Scientist: The target is precorrin-2 dehydrogenase from Bacillaceae, possibly just one domain of it, and the binder is an 82-residue minibinder.

Target: MTTPLMIKLDAKKCVIFGGGKVATRKVKFLLEEGADLTIISENISEELQALIPRFHYVNISINNFDEILTYIPTNCFLAVVATNNRELNERIANKVSIHVPLINIVDNQYSSNFYFPAYIKQGHLKIAVSTSGASPKLAKTIKQHLQKEFGPEYKDYLEQLQTEREWALRNLHTETERKAHLQKITKFPLNKER

Starting design: GRLAEVDKAKRRAREELDLEYDEADFAGTDFRTPEGVLEVLKYWADDLREQGDTPEGRRKYAELKAIMREYLTPEEYEAVTR

Folding the sequences together gives this model.
């Protein structure tokens, strides 16, 4: 039912409707991914206020529905609808979905066309797990297992591999030499005791 | 209706207890129905029960139960906490 994709969000225009805890989590994620983020909300947490100007904040009342829509950036790539009002979320989604290719509605998974998975992250290593809804419990158990198997040592190791790849591209003059060098230094598993 | 009440429990639990779920794992769940929203509440209840050996897990589970008692029918509450 769902397909995992790696999406480039750096400099992409994204909008979030809402300023509560759910919205805050998605703001922090999108900012870490380098998005050009606009938040439309009547209120935002002090935590989010401290992050300005890392995002564009549009402070307008929920009762100004038509005005809200005018602040959606042109060529907006991704929208998150995360207010605490289900009826407002539905109205926003109905208007926004025809103009934005990716939409996530926190209280309506049926009308969303993408979802935020949890990642196991060790520097450059990202692992996401989905059972497409078949078993949320099994998905969590698998993620916990992978977290133990792919520990923090992968962060430093991948930084080392990146450095060695850059070195090989600068200093080894044939593709054959570069392939041989990179194959020799690549190890798996990195830690057999986990 | 029942959707409104169950949804209030979910929203309060998520916000007040900082509970979350992996959205991809609930892609097939219809949050427009009380049954769909109850699936998330049950998921959190099961997860917190499994963490019951920690002070944080015990506290959050007790608080989740208090929220659910306020909004769920006795039948819904039993199904989620069973």
């Amino acid at each position: 039912m769902t397909t995992p994709l790696m999406i480039k969000l750096d400099a992409k225009k994204c909008v979030i409707f809402g300023g509560g805890k759910v919205a805050t989590r998605k703001v922090k994620f999108l900012l870490e991914e380098g998005a050009d983020l606009t938040i439309i909300s009547e209120n935002i947490s002090e935590e989010l206020q401290a992050l300005i100007p890392r995002f564009h904040y549009v402070n307008i009342s929920i009762n100004n529905f038509d005005e809200i829509l005018t602040y959606i950036p042109t060529n907006c790539f991704l929208a998150v609808v995360a207010t605490n009002n289900r009826e407002l979320n539905e109205r926003i989604a109905n208007k926004v979905s025809i103009h934005v290719p990716l939409i996530n509605i926190v209280d309506n998974q049926y009308s969303s066309n993408f979802y935020f998975p949890a990642y196991i992250k060790q520097g450059h290593l990202k692992i996401a797990v989905s059972t497409s809804g078949a078993s949320p419990k099994l998905a969590k158990t698998i993620k916990q297992h992978l977290q133990k198997e792919f520990g923090p040592e992968y962060k430093d190791y991948l930084e080392q591999l990146q450095t060695e790849r850059e070195w090989a591209l600068r200093n080894l003059h044939t593709e054959t030499e570069r392939k041989a060098h990179l194959q020799k230094i690549t190890k798996f598993p990195l830690n057999k005791e986990r | 209706g029942r959707l409104a009440e169950v949804d209030k429990a979910k929203r309060r639990a998520r916000e007040e207890l900082d509970l979350e779920y992996d959205e991809a794992d609930f892609a097939g769940t219809d949050f427009r129905t009380p049954e769909g929203v109850l699936e998330v509440l049950k998921y959190w209840a099961d997860d917190l029960r499994e963490q019951g050996d920690t002070p944080e897990g015990r506290r959050k589970y007790a608080e989740l139960k208090a929220i659910m008692r306020e909004y769920l029918t006795p039948e819904e509450y039993e199904a989620v906490t069973r």

What is the site like?

Colleague: It spans the target's basic K21, R25, K26 and R86, the stretch from Y115 to A118, and a loop leading into the helix bearing P136, K137 and K140. All structures and outcomes here are computational estimates, and none has been measured.

Scientist: The first step makes E15→V, D18→S, L19→M and D25→H. Binder E15 touches target K21, D18 and D25 form salt bridges with target R25 and K143, and L19 grazes R25. What happens?

Colleague: Predicted binding is weaker. Both bridges disappear, though H25 meets the target's P136 and A139. Removing acids probably suits this basic surface poorly, but no single substitution can be blamed.

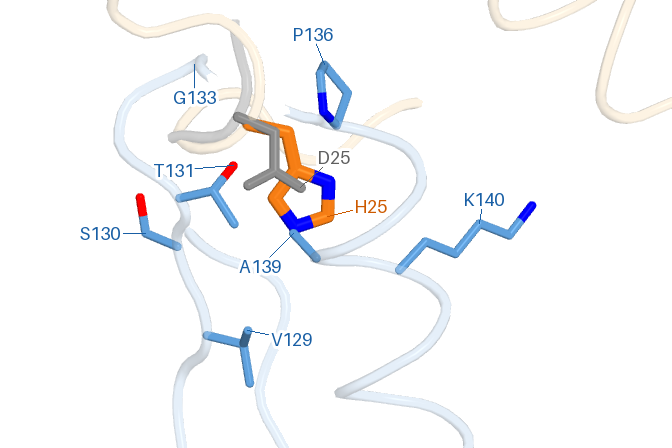
D25→H near target P136 and A139, with the old side chain gray, the new one orange and target residues blue. Each close-up shows one of several predicted models, with close polar atoms joined by dashes; the text goes by what most predictions agree on, which may be fewer bonds.

Scientist: What about D22→P? This binder loop aspartate lies against target P117 and A118, hydrogen-bonds to the A118 backbone and pairs with K143.

Colleague: It is expected to enhance affinity and becomes the working design. Proline gives up those polar bonds and nestles against target A118 and P136. Its ring may stiffen the loop while suiting these nonpolar neighbors.

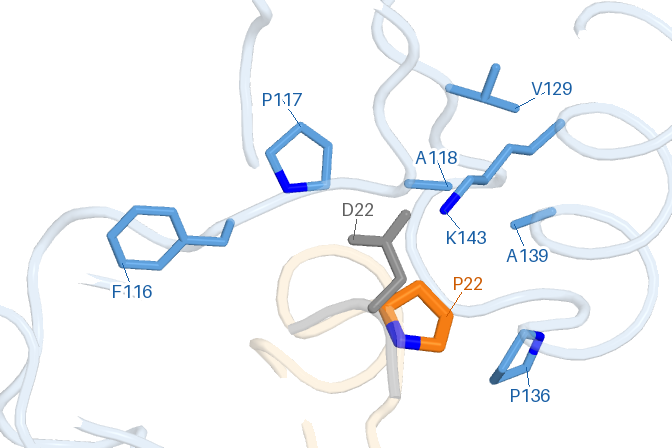
D22→P beside target P117, A118 and P136.

Scientist: Next come K10→Y, R11→Y, E20→D and Y43→F. Binder K10 skims target V106, R11 sits near the like-charged R86, E20 pairs with R25, and Y43 rests on P136.

Colleague: The set is predicted to stabilize the complex, so all four carry forward. Y11 lies along target N84, R86 and D107, hydrogen-bonding to D107, while Y10 remains peripheral. D20 keeps its bridge, and F43 also reaches target K140. Relieving repulsion at position 11 may help, though the credit cannot be divided.

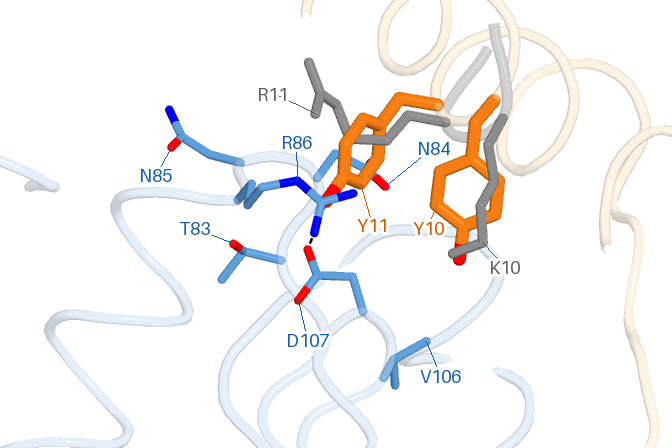
R11→Y and K10→Y near target N84, R86, V106 and D107.

Scientist: And R14→E with R32→E? Binder R14 touches target V22 and hydrogen-bonds to N84 and the T83 backbone, while R32 leans on Y110.

Colleague: The pair is computed to be strongly unfavorable. E14 still touches V22, but glutamate cannot donate arginine's hydrogen bonds, and E32 leaves Y110. Even on a basic target, placement apparently matters more than added negative charge.

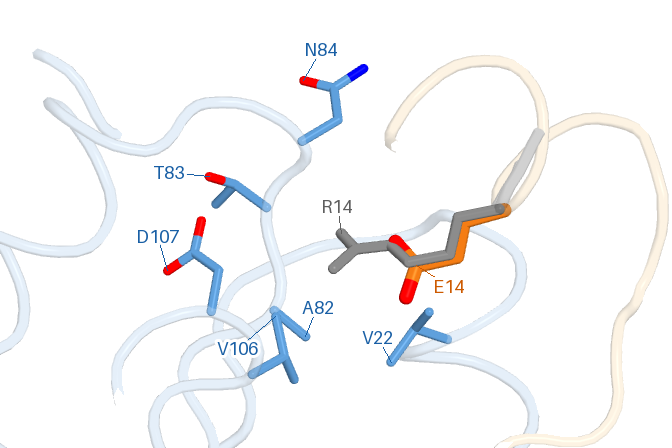
R14→E near target V22, T83 and N84.

Scientist: What does E35→A do? That glutamate, in the binder's second helix, has no lasting target contact.

Colleague: Predicted binding is essentially unchanged, and the working design keeps E35. Alanine makes no steady contact either, presumably because the position lies outside the interface.

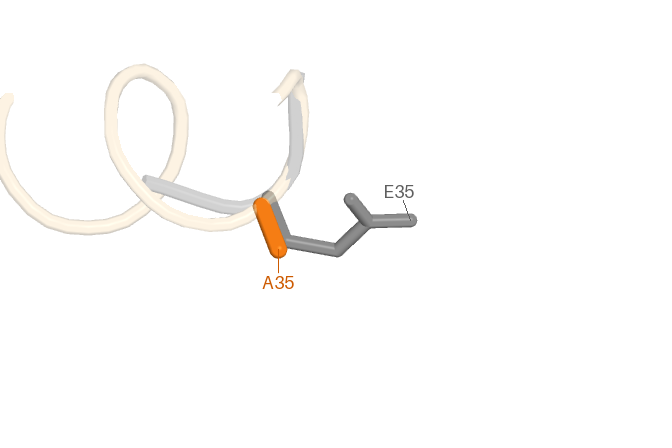
E35→A, with no target residue close enough to show.

Scientist: Then A24→N and F43→H? Binder A24 bonds backbone to backbone with target F116 and touches P117, while F43 covers P136 and K140.

Colleague: They are expected to reduce affinity sharply. N24 adds hydrogen bonds to target A118, V129, S130 and G133, yet H43 loses K140 and binder D20 loses its bridge to R25. The new bonds may not repay the cost of burying a polar group, or histidine may replace phenylalanine poorly.

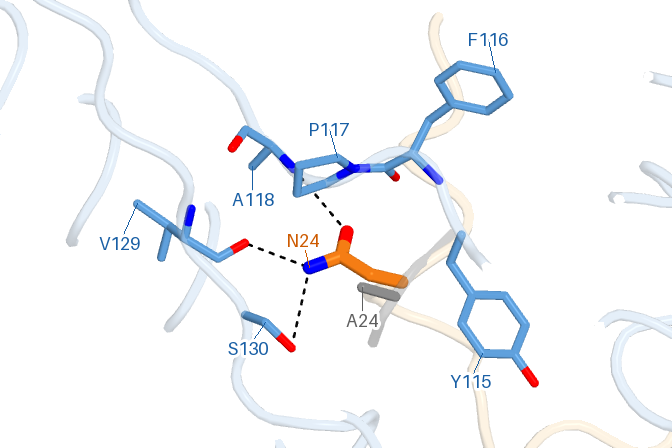
A24→N among target F116, P117, A118, V129 and S130.

Scientist: How do A24→G and F43→L fare, replacing the same residues against target F116, P117, P136 and K140?

Colleague: They are predicted to diminish binding. G24 loses the backbone bond and only brushes its neighbors, and L43 trades target P136 for K137. Glycine may loosen the loop, although leucine could share the blame.

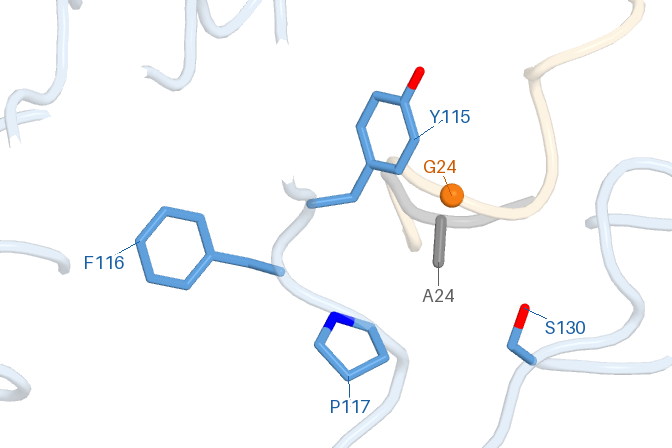
A24→G beside target Y115, F116, P117 and S130.

Scientist: Now D18→L, L19→N, R32→A and F43→A. Binder D18 touches target K21 and pairs with R25, L19's backbone bonds to R25, R32 meets Y110, and F43 meets P136 and K140.

Colleague: Predicted binding is much weaker. N19 finds target K21 and V22, but L18 and A43 have no steady partners, and A32 only grazes R86. Losing a salt bridge and large contact surfaces together is the likely cost.

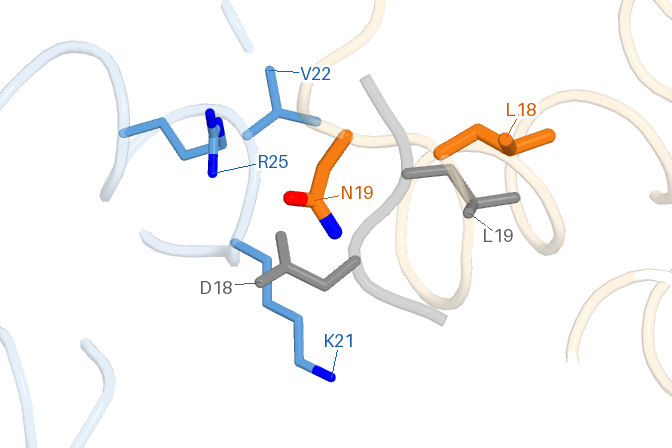
L19→N and D18→L near target K21, V22 and R25.

Scientist: What of E23→L alone? Binder E23 pairs with target K26 and hydrogen-bonds to N104 and the F116 backbone.

Colleague: It is predicted to destabilize the complex severely. Leucine lies against target Y115 with all those bonds gone, and binder D25 loses its bond to S130. The glutamate seems to anchor the loop through polar interactions that a hydrocarbon cannot supply.

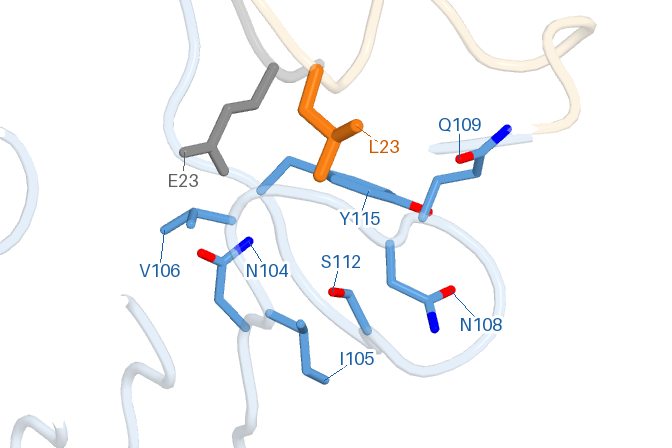
E23→L near target N104, V106 and Y115.

Scientist: And E15→N? Binder E15 sits against target G20 and K21, hydrogen-bonding to N84 and the K21 backbone.

Colleague: This is computed to be unfavorable. Asparagine makes only glancing contact with target K21, V22 and N84. Being shorter and neutral, it probably cannot reproduce glutamate's bonds.

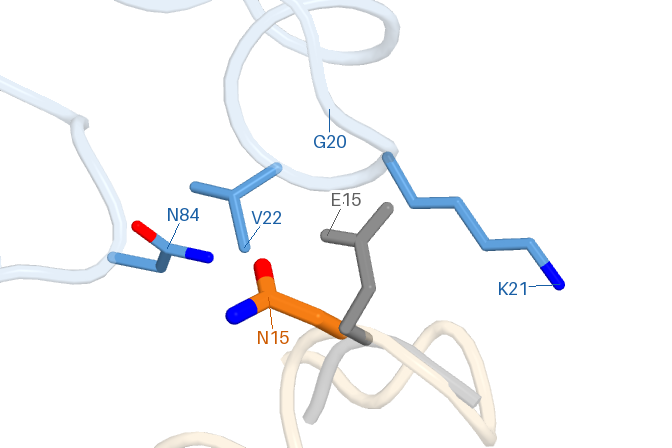
E15→N near target G20, K21, V22 and N84.

Scientist: Suppose F43→D replaces the binder ring that rests on target P136 and K140?

Colleague: Expected affinity falls. D43 forms a salt bridge with K140 but loses P136, suggesting that nonpolar coverage is worth more here than an exposed charge pair.

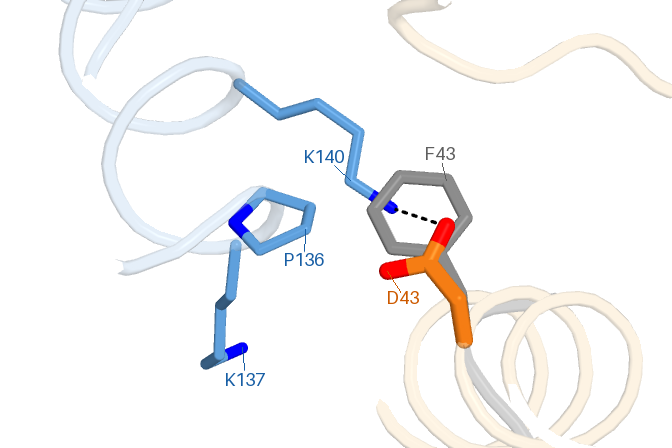
F43→D facing target P136, K137 and K140.

Scientist: Next are D7→Y, E23→Q, D25→W and A27→L. Binder D7 and E23 pair with target R86 and K26, D25 now hydrogen-bonds to S130, T131 and G133, and A27 touches Y115.

Colleague: The combination is predicted to diminish binding. Y7 still touches target R86 and Q23 still bonds to N104, but both salt bridges go. W25 exchanges its hydrogen bonds for contact with target A118, P136, A139 and K140, and L27 adds S132. The extra bulk apparently fails to compensate for the lost polar interactions.

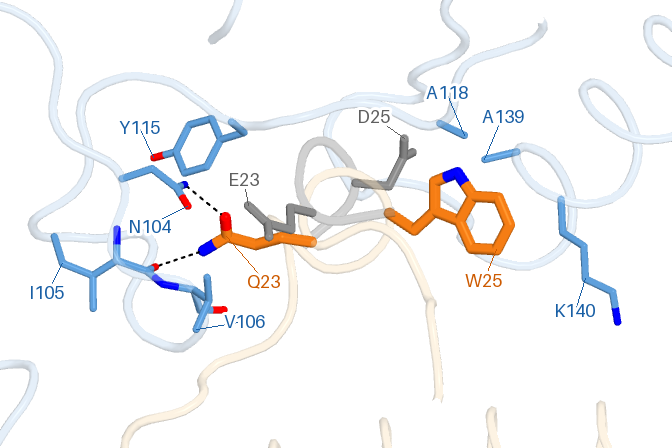
D25→W and E23→Q near target N104, Y115, A118 and K140.

Scientist: What if F43→D comes with A24→K? Again, the old residues contact target P136 and K140, and F116 and P117, respectively.

Colleague: Together they are computed to be highly unfavorable. D43 bridges to K140 as before, while K24 touches target P117 and S130 but loses the F116 backbone bond. Since F43→D alone costs less, lysine likely adds a penalty, perhaps by crowding the loop.

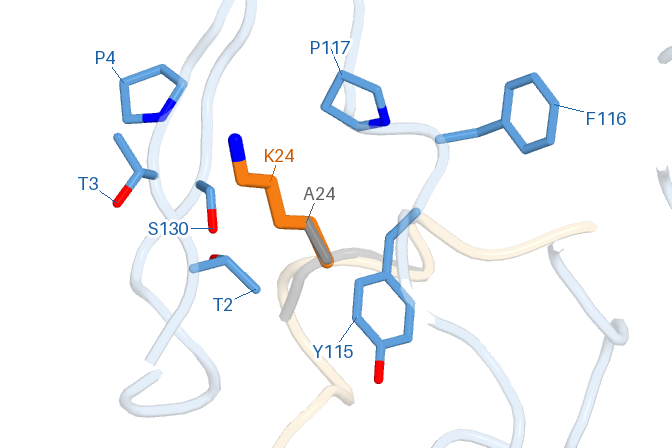
A24→K near target F116, P117 and S130.

Scientist: How about L3→M and Y21→I? Binder L3 has no stable contact, and Y21 hydrogen-bonds to target Q109 and the V106 backbone.

Colleague: They are predicted to boost binding, and both join the working design. M3 just reaches target R86, and I21 has no steady partner, so their own contacts do not explain the gain. It may be indirect, since binder D7, E23 and R32 gain contact with target R86, Y115 and N108, respectively.

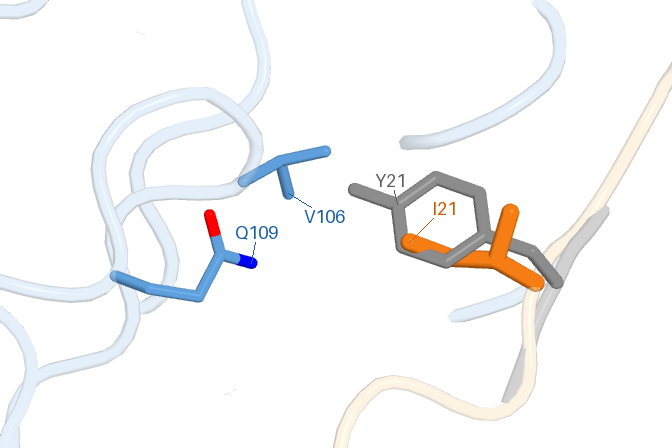
Y21→I near target V106 and Q109.

Scientist: And E50→D, where the binder's glutamate pairs with target K137?

Colleague: Expected affinity is about the same, so E50 stays. Aspartate keeps the bridge, probably because the flexible lysine accommodates either length.

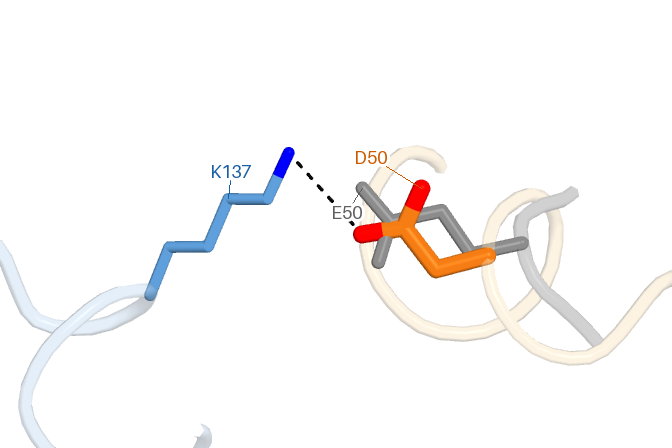
E50→D opposite target K137.

Scientist: What about R14→I with D25→N? Binder R14 bonds to target T83 and N84, and D25 to the loop from S130 to G133.

Colleague: Predicted binding is far weaker. I14 retains only target V22, and N25 only P136. Isoleucine's side chain cannot hydrogen-bond, and asparagine may suit the loop's backbone amides less well than a carboxylate does. Either loss could dominate.

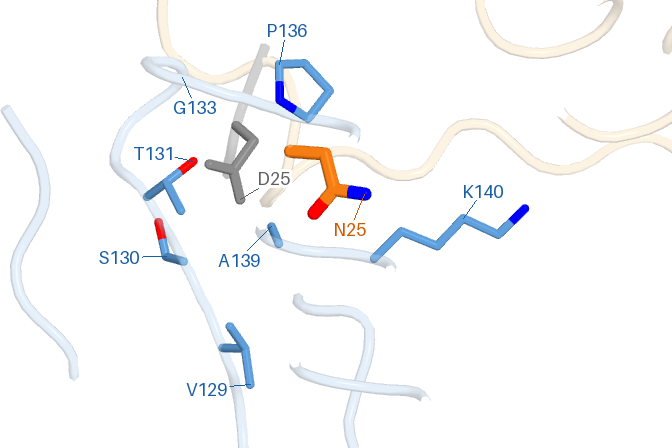
D25→N near target S130, T131, G133 and P136.

Scientist: Which design comes out best overall?

Colleague: The one carrying L3→M, K10→Y, R11→Y, E20→D, Y21→I, D22→P and Y43→F. Its predicted binding is much stronger than the starting design's, and its interface is modelled with confidence.

Final design: GRMAEVDKAYYRAREELDLDIPEADFAGTDFRTPEGVLEVLKFWADDLREQGDTPEGRRKYAELKAIMREYLTPEEYEAVTR

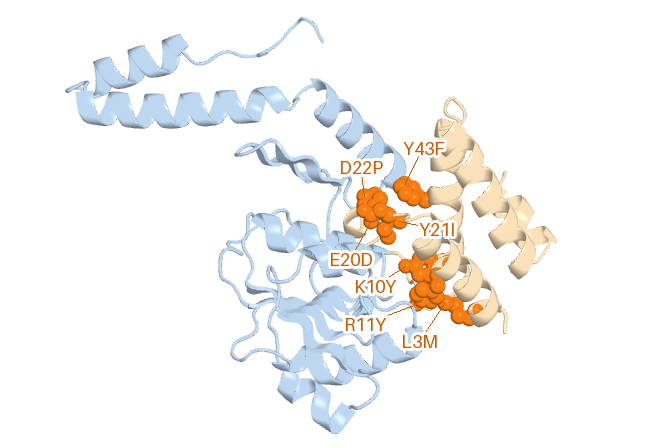
The final complex, with the target pale blue, the binder pale orange and side chains that differ from the start as orange spheres.

Scientist: So what does this target want from a binder?

Colleague: The predictions favor precisely placed acids: binder E23 at target K26, N104 and F116, and E15 at K21 and N84. They also favor proline at binder position 22, against target A118 and P136, and phenylalanine at 43, over P136 and K140.

Evidence from combined substitutions is less certain, but supports binder D25 at the target's S130 loop, D18 and D20 at R25, Y11 beside R86, R14 at T83 and N84, and R32 at Y110. It also favors a compact alanine at binder position 24. Position 50 accepts either acid, and position 35 tolerates alanine.

The predictions argue against stripping the anchoring acids, swapping the contacting arginines for acids, or exchanging the ring at 43 for a small or charged side chain. An added hydrogen bond or salt bridge does not guarantee stronger predicted binding when it displaces a well-fitted contact.